# Reshaping a nanobody's contacts with TnpV

A glutamate stands out on the helical face of TnpV, a protein from Bacillota, where the starting nanobody gathers its CDR2 loop around that acidic side chain. Binding is judged here by predicted interfaces, so every structure and outcome is computed rather than measured.

Target, possibly a single domain: MAETFGIKYREENGIKYPVLEEEMNEEEIMAQLNRYGRRAAIHFKSLDPERYQVLLLNGKLFPMLQNIEKEAEEMHDHLMEQTVEKMRKTEQVRPEDTMAMASLRTQADMEVRRQVIEEMLQKLA

Starting nanobody: QVQLQESGGGLVQAGGSLRLSCAVSGITSSNYSVYWYRQAPGKQRELVAIIFSFGLTLYADSAKGRFTISRDNTKNTVYLQMDNLKPEDTAVYYCNARYGGEDYWGQGTQVTVSS

This is the structural model for those sequences.
């Protein structure tokens, strides 16, 4: 298995400085995150900017945010199942009414997103 | 080898409390999620609560406000604190750990709530 076994160096004024292998910069990280991951990143940076910068520079920020957004999406899916069924019963929508069900799912998605964001931000605090 | 062991079940009066434990062995990190399910006789297994590796928690409507899921990473154990118990909470409670793309199940612990 070919691993990067050497540390890349750059020279400046005759002194060698180590260069970390191909790390994502902040813009690249944000572009690859989903809505939950981006919201978590923004909040974490505001909450603890020094720790955020350390994780960014050591390459651990993106893996951490990827895990958070993956788990947030899973929570979203479970909450959607609960919320759609509750709304369907409350509004007495028949499951075969595809137009009404689509409207319900859109409404549920908005509510579930708000709930997931609230929980996610609370755990980051 | 990953193993899960539930404990803390038993008989309790309505309005009482129980604390279930799910002891996880064979995983040396805290990078796993735990689901609590329950199954009453003649019914399908239903989700009760989830705690994700990041610490997000989710509760079924029947558990919300009464049950609290938590974890102690030093003991590699997840807890389900069940307060204000009702007869309809009577079931076998199972923990399920999701780690490395696999599901691991415990043997279950009986909770019985009397009136």
């Amino acid at each position: 298995m070919a691993e990067t076994f050497g540390i890349k160096y750059r020279e400046e004024n005759g002194i060698k400085y180590p260069v970390l292998e191909e790390e994502m910069n902040e813009e690249e990280i944000m572009a690859q995150l989903n809505r939950y991951g981006r919201r978590a990143a923004i909040h974490f940076k505001s909450l603890d900017p020094e720790r955020y910068q350390v994780l960014l520079l050591n390459g651990k920020l993106f893996p951490m945010l990827q895990n958070i957004e993956k788990e947030a999406e899973e929570m979203h899916d479970h909450l959607m199942e609960q919320t759609v069924e509750k709304m369907r019963k409350t509004e007495q929508v028949r499951p075969e009414d595809t137009m009404a069900m689509a409207s319900l799912r859109t409404q549920a998605d908005m509510e579930v997103r708000r709930q997931v964001i609230e929980e996610m931000l609370q755990k980051l605090a | 080898q990953v193993q899960l062991q539930e404990s803390g079940g038993g008989l309790v009066q309505a309005g009482g409390s129980l604390r279930l434990s799910c002891a996880v062995s064979g995983i040396t990190s805290s990078n796993y999620s735990v689901y609590w399910y329950r199954q009453a006789p003649g019914k399908q297994r239903e989700l009760v609560a989830i705690i994700f590796s990041f610490g997000l928690t989710l509760y079924a409507d029947s558990a919300k406000g009464r049950f609290t899921i938590s974890r102690d990473n030093t003991k590699n154990t997840v807890y389900l604190q069940m307060d204000n118990l009702k007869p309809e909470d009577t079931a076998v409670y199972y923990c399920n750990a999701r780690y490395g793309g696999e599901d691991y199940w415990g043997q279950g612990t009986q909770v019985t709530v009397s009136s």

Numbering is sequential along each chain, with no antibody scheme. The glutamate is target Glu71. Every swap is in the binder, and each variant is compared with its parent, the best design so far.

## Isoleucine in place of Phe52, tyrosine in place of Ser53

Computationally, the binder carrying Ile52 and Tyr53 binds far worse than the parent. In CDR2, Phe52 lies against target Glu71, Glu74 and Met75, while Ser53 hydrogen-bonds to target Asn67 and Glu71. The variant has no reliable pose, and either the lost ring or the added bulk could be responsible.

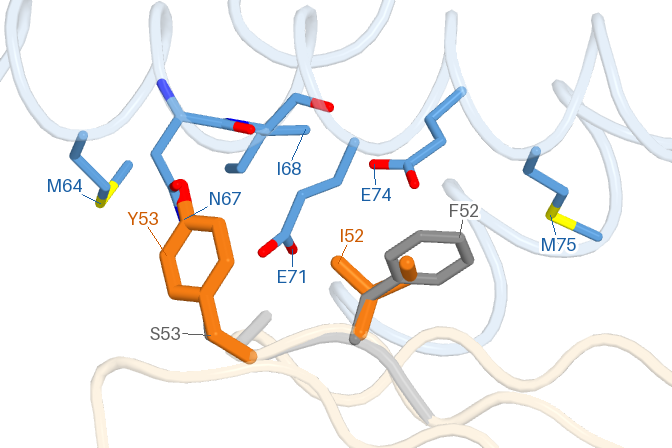
Ile52 and Tyr53 overlaid on the parent's pose near target Asn67, Glu71 and Met75, with old side chains gray, new ones orange and target residues blue. In every panel, a dashed line is a polar contact in that particular model; a bond that most other predictions lack is treated as absent in the text.

## Serine in place of Phe54, threonine in place of Leu56

The predicted outcome of Ser54 with Thr56 is a large loss of binding. Phe54 rests on target Ile68, Lys123 and Leu124, and Leu56 on target Glu71, Ala72, Met75, Glu119 and Met120. Small polar replacements probably leave this largely nonpolar surface uncovered, and no dependable pose emerges.

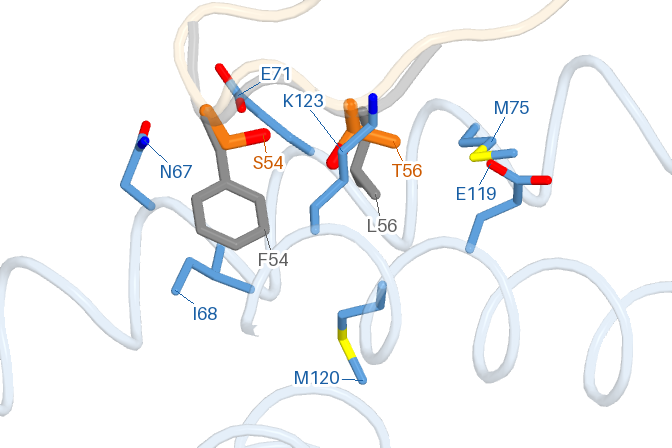
Ser54 and Thr56 overlaid on the parent's pose near target Ile68, Met75 and Met120.

## Lysine in place of Phe54, glutamate in place of Arg98

If Lys54 and Glu98 are tested together, they are expected to fall far behind the parent. Lysine brings charge to a hydrophobic contact, while Arg98 in CDR3 has no steady partner in the parent. With the pose uncertain, the two effects cannot be separated.

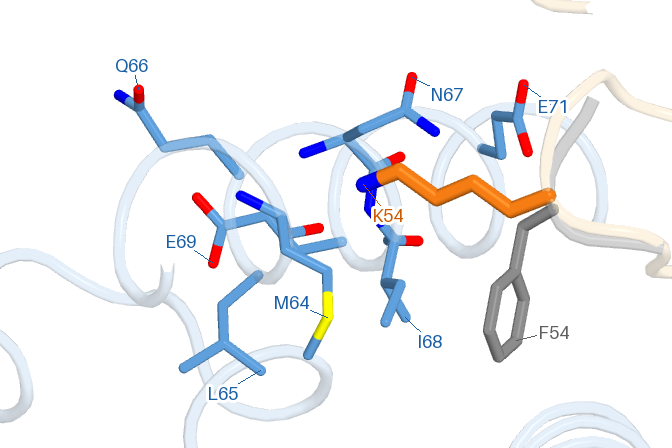
Lys54 overlaid on the parent's pose near target Asn67, Ile68 and Glu71.

## Glycine in place of Thr57

The Gly57 binder compares very poorly with the parent computationally. Thr57 only grazes target Met75 and Glu119, so its contacts hardly explain why the pose becomes unreliable. Glycine's flexibility may loosen CDR2.

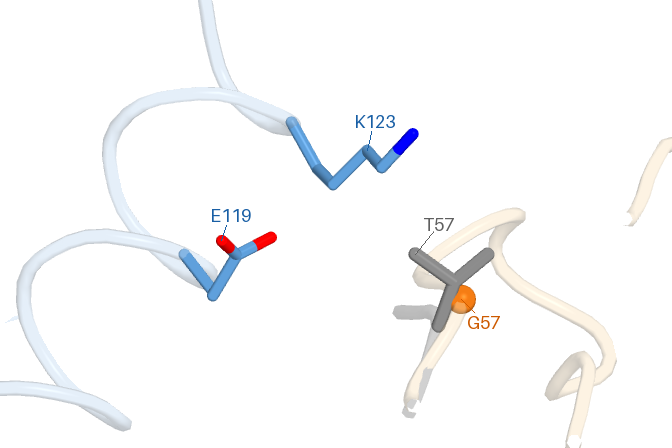
Gly57 overlaid on the parent's pose near target Glu119 and Lys123.

## Glutamate in place of Phe52, valine in place of Leu56

Glu52 with Val56 brings a steep drop in predicted binding, and the model cannot place the variant with confidence. An acid at 52 could be repelled by target Glu71 and Glu74, and valine may not reach the surface leucine covers.

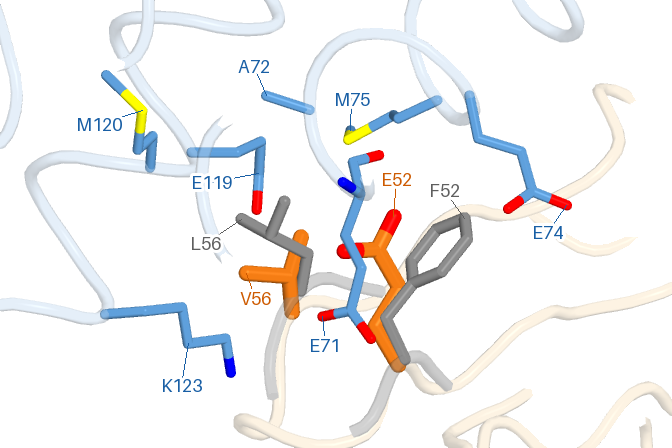
Glu52 and Val56 overlaid on the parent's pose near target Glu71, Glu74 and Met75.

## Glutamine in place of Tyr35, aspartate in place of Ser53

Gln35 with Asp53 is expected to come out far behind the parent, with no settled pose. Tyr35 in CDR1 only brushes target Glu74 and His78. Aspartate trades the serine hydroxyl for a negative charge beside target Glu71, a plausible problem that this pair does not isolate.

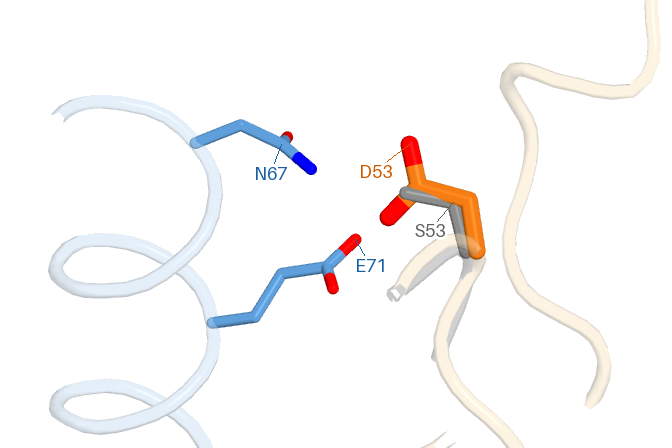
Asp53 overlaid on the parent's pose near target Asn67 and Glu71.

## Methionine in place of Leu56

Computationally, the binder carrying Met56 binds far better than the parent. It meets the same target residues as leucine: Glu71, Ala72, Met75, Glu119 and Met120. Its longer, unbranched chain may simply fit among them more snugly. Elsewhere, binder Ser33 gains a hydrogen bond to target Glu71, and binder Asp61 loses its salt bridge to target Lys86. This variant becomes the parent.

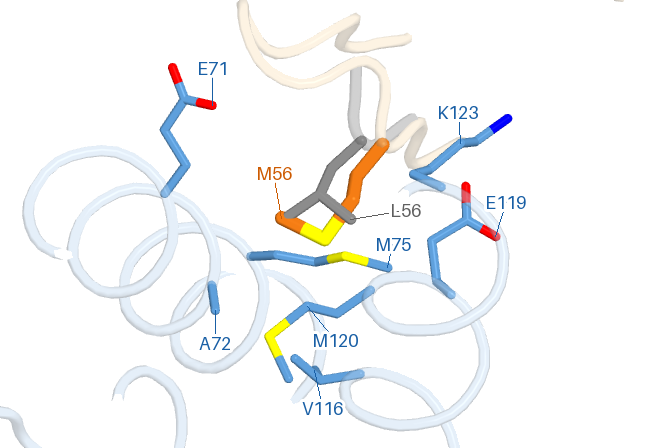
Met56 in place of leucine among target Ala72, Met75, Glu119 and Met120.

## Glycine in place of Leu58

The predicted outcome of Gly58 is a large loss of binding. Leu58 in CDR2 covers target Met75, His78 and Leu79. Glycine has no side chain to do that, which probably explains the uncertain pose.

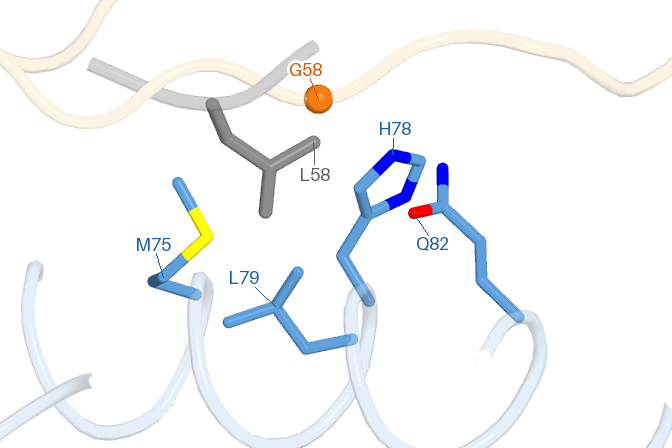
Gly58 in place of leucine beside target Met75, His78 and Leu79.

## Phenylalanine in place of Ile50

If Phe50 is tested, the prediction puts it far behind the parent. Ile50 sits against target His78. A rigid ring may be too large for that space, though no trustworthy pose is available to confirm a clash.

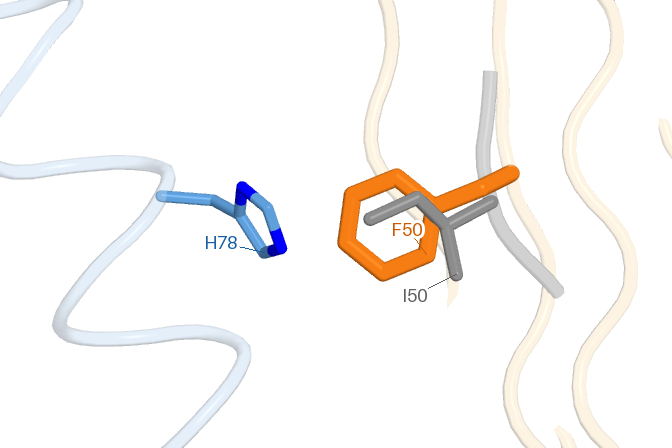
Phe50 in place of isoleucine beside target His78.

## Tryptophan in place of Phe54

In the model, the Trp54 binder compares unfavorably with the parent. It keeps target Ile68, Lys123 and Leu124, touches Met120, and bonds to Glu71 through its side chain instead of its backbone. The salt bridge from binder Asp61 to target Lys86 also returns. These contacts do not explain the loss, though the larger ring may fit awkwardly.

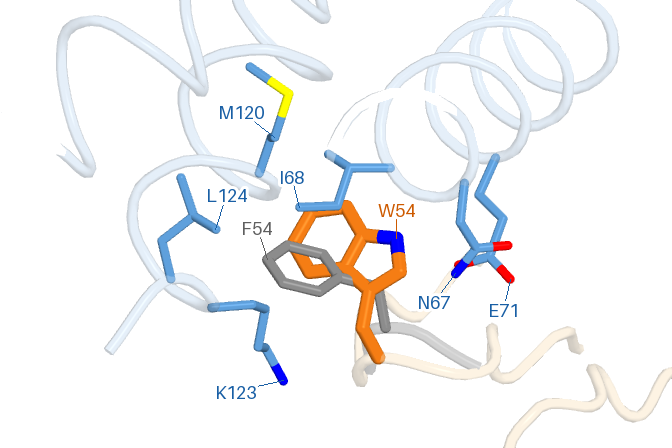
Trp54 in place of phenylalanine near target Ile68, Glu71, Met120 and Leu124.

## Phenylalanine in place of Leu58

The outcome of Phe58 is a gain in predicted binding. The ring keeps target His78 and Leu79, gives up Met75 and reaches Gln82, which framework Asp61 of the binder now touches too. A broad, flat side chain seems to suit this stretch of helix. Phe58 joins Met56 in the new parent.

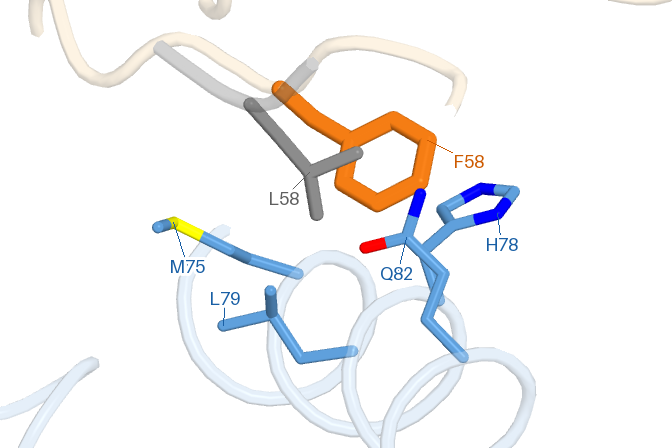
Phe58 in place of leucine along target His78, Leu79 and Gln82.

## Asparagine in place of Phe58

Asn58 is expected to land far behind the parent and yields no reliable pose. A short, polar amide is probably a poor substitute for the ring lying across target His78, Leu79 and Gln82.

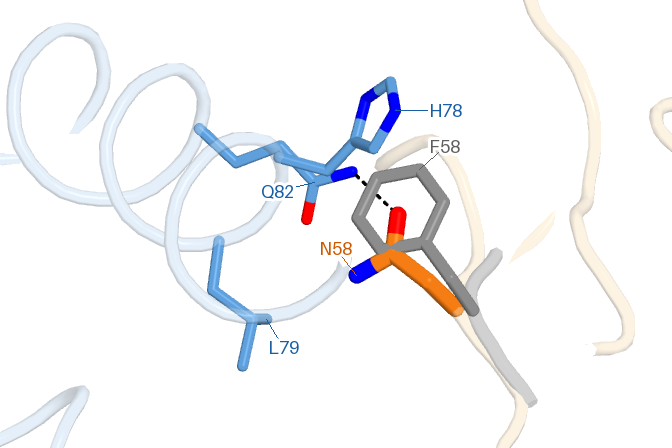
Asn58 in place of phenylalanine beside target His78, Leu79 and Gln82.

## Lysine in place of Ser33, histidine in place of Phe52

Computationally, the binder carrying Lys33 and His52 binds far worse than the parent, and its placement is uncertain. Lysine might complement target Glu71, but it is much longer than the CDR1 serine that bonds there. Histidine offers target Met75 a smaller, more polar ring. Either could be the cause.

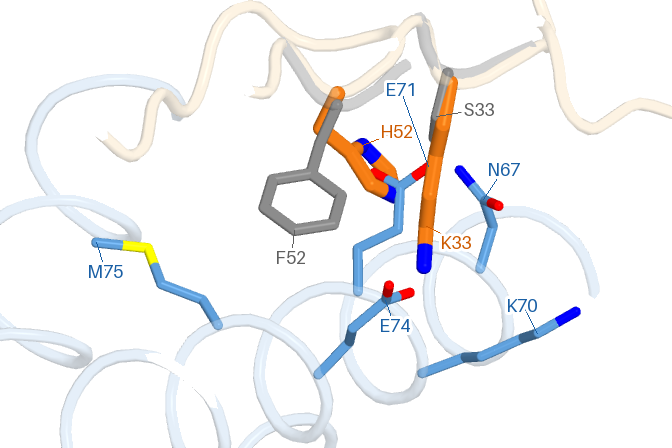
Lys33 and His52 overlaid on the parent's pose near target Glu71, Glu74 and Met75.

## Threonine in place of Phe58

The predicted outcome of Thr58 is weaker binding. Threonine touches only target Met75, apparently too short to reach His78, Leu79 and Gln82. Binder Asp61 also loses target Gln82, and the parent's salt bridge from binder Arg98 to target Glu74 disappears.

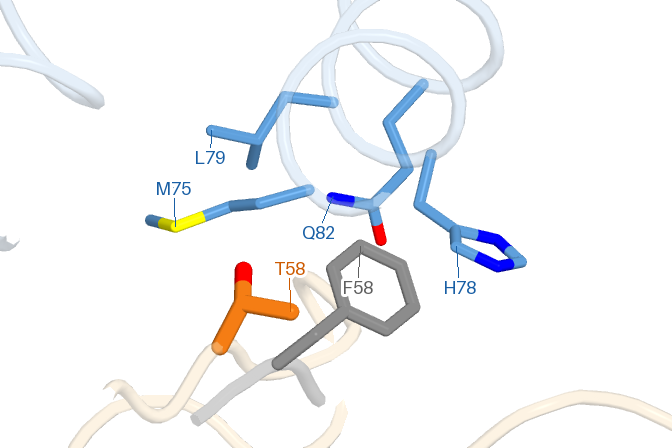
Thr58 in place of phenylalanine near target Met75, His78 and Leu79.

## Lysine in place of Phe58, phenylalanine in place of Tyr59

If Lys58 and Phe59 are tested, they are predicted to trail the parent by a wide margin, without a dependable pose. Tyr59 bonds to target Gln82 through its backbone, which phenylalanine could also do. That makes the charge beside target Leu79 the likelier problem, though it is not tested alone.

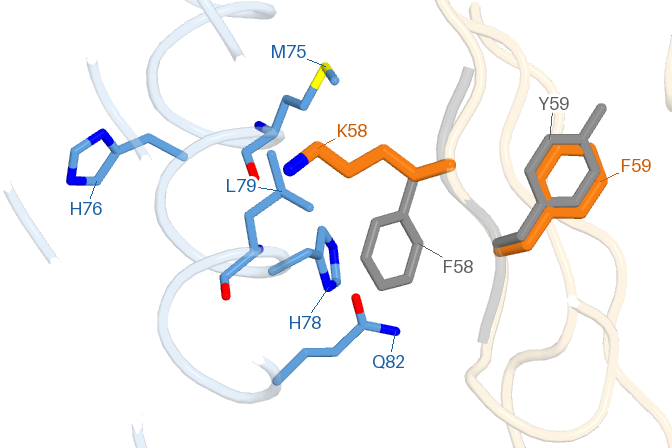
Lys58 and Phe59 overlaid on the parent's pose near target His78, Leu79 and Gln82.

## Asparagine in place of Phe54

The Asn54 binder compares very poorly with the parent computationally, and no clear pose emerges. In this parent, Phe54 covers target Ile68, Met120, Lys123 and Leu124. As a lone swap, this is better evidence that the patch needs a nonpolar partner.

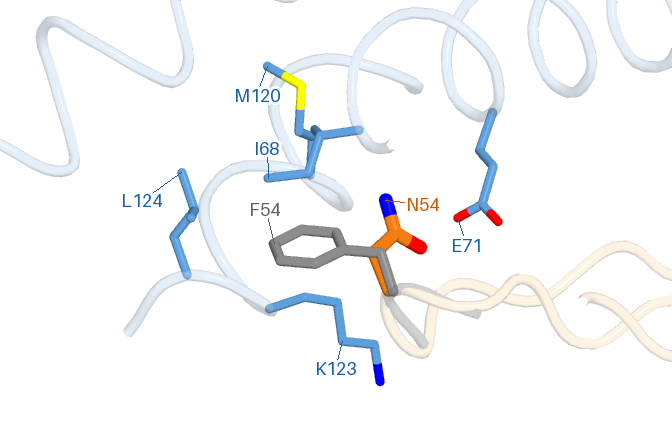
Asn54 overlaid on the parent's pose near target Ile68, Met120 and Leu124.

## Tyrosine in place of Phe52, isoleucine in place of Phe54

Tyr52 with Ile54 brings a gain in predicted binding. Tyrosine keeps the ring contacts with target Glu71, Glu74 and Met75, adding hydrogen bonds to Glu74 and the Met75 backbone. Isoleucine holds target Ile68, Lys123 and Leu124 but loses Met120 and the backbone bond to Glu71.

Elsewhere in the binder, Tyr35 settles against target Glu74, Asp61 hydrogen-bonds to target Gln82, and Ser33 lets go of target Glu71. Neither swap can take the credit alone, and both carry into the new parent.

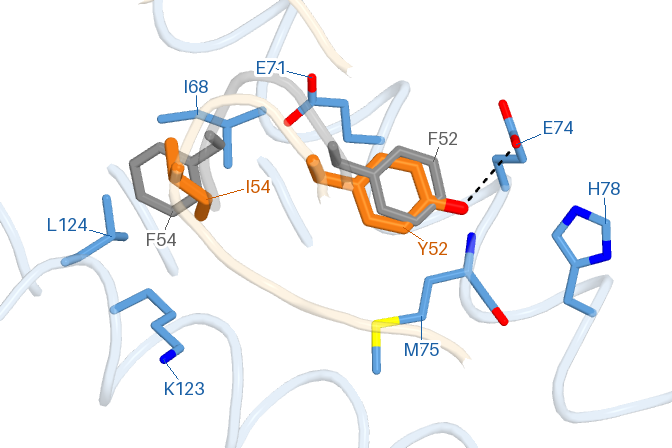
Tyr52 and Ile54 near target Ile68, Glu74, Met75 and Leu124.

## Valine in place of Met56

Val56 is expected to come out far behind the parent, with an unreliable pose. Short and branched near the backbone, valine probably cannot span the surface from target Ala72 and Met75 to Met120, as leucine and methionine do.

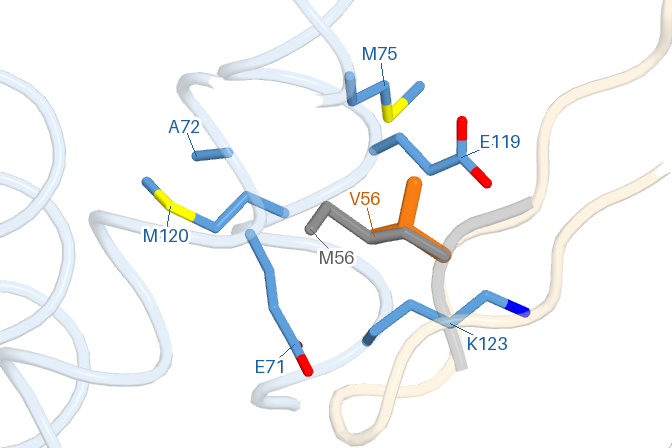
Val56 overlaid on the parent's pose near target Ala72, Met75 and Met120.

## Lysine in place of Tyr35, leucine in place of Tyr59

Computationally, the binder carrying Lys35 and Leu59 binds about as well as the parent. A salt bridge to target Glu74 replaces the hydrogen bond and packing of Tyr35, and Leu59 keeps the backbone bond to target Gln82. The exchange looks roughly even, and the parent stays.

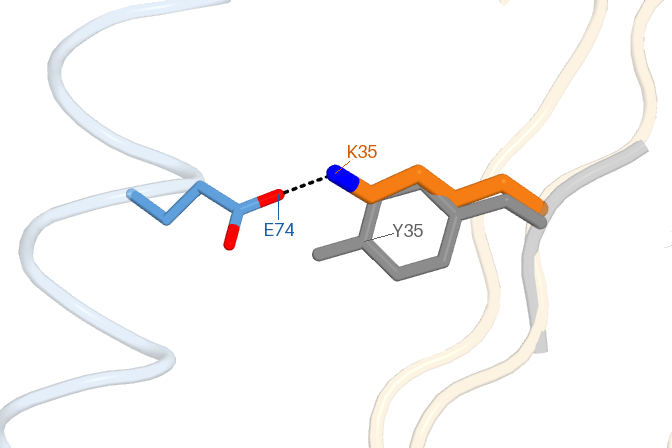
Lys35 in place of tyrosine beside target Glu74.

## What this face of TnpV wants

The best design carries Tyr52, Ile54, Met56 and Phe58. It has a confidently modelled interface and is predicted to bind far better than the starting nanobody.

Final sequence: QVQLQESGGGLVQAGGSLRLSCAVSGITSSNYSVYWYRQAPGKQRELVAIIYSIGMTFYADSAKGRFTISRDNTKNTVYLQMDNLKPEDTAVYYCNARYGGEDYWGQGTQVTVSS

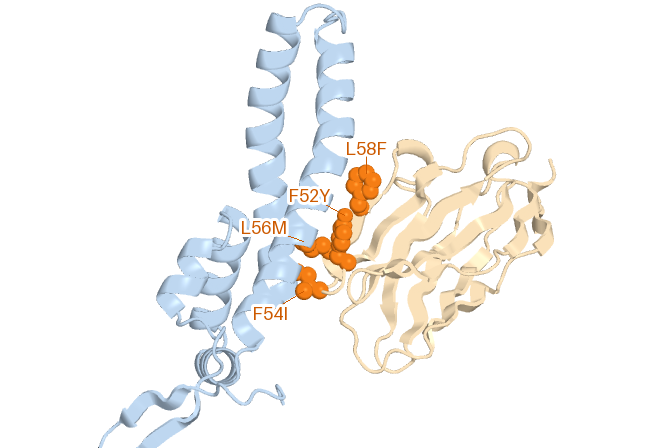
The final complex, with the target pale blue, the binder pale orange and the side chains that differ from the start as orange spheres.

The predictions favor an interface carried by alternating, largely hydrophobic CDR2 side chains. Binder position 56 does best with long, flexible methionine between target Met75 and Met120, and 58 with an aromatic ring over target His78, Leu79 and Gln82. Position 54 suits isoleucine or phenylalanine against target Ile68 and Leu124. At 52, phenylalanine or tyrosine fits, with tyrosine also bonding to target Glu74.

Polar contacts surround that core. Binder Asn31 and Ser53 bond to target Asn67, Ser53 also to Glu71, and Tyr35 and Arg98 engage target Glu74. Binder Asp61, Lys64 and the Tyr59 backbone hold target Gln82, while the Thr57 backbone bonds to target Glu119. Positions 35 and 59 show some freedom, at least when changed together.

The predictions argue against small or polar residues at 54 and 58, valine at 56, glycine at 57, and oversized rings such as Phe50 and Trp54. Acids facing target Glu71 and Glu74 also look unfavorable, though that evidence comes only from paired swaps.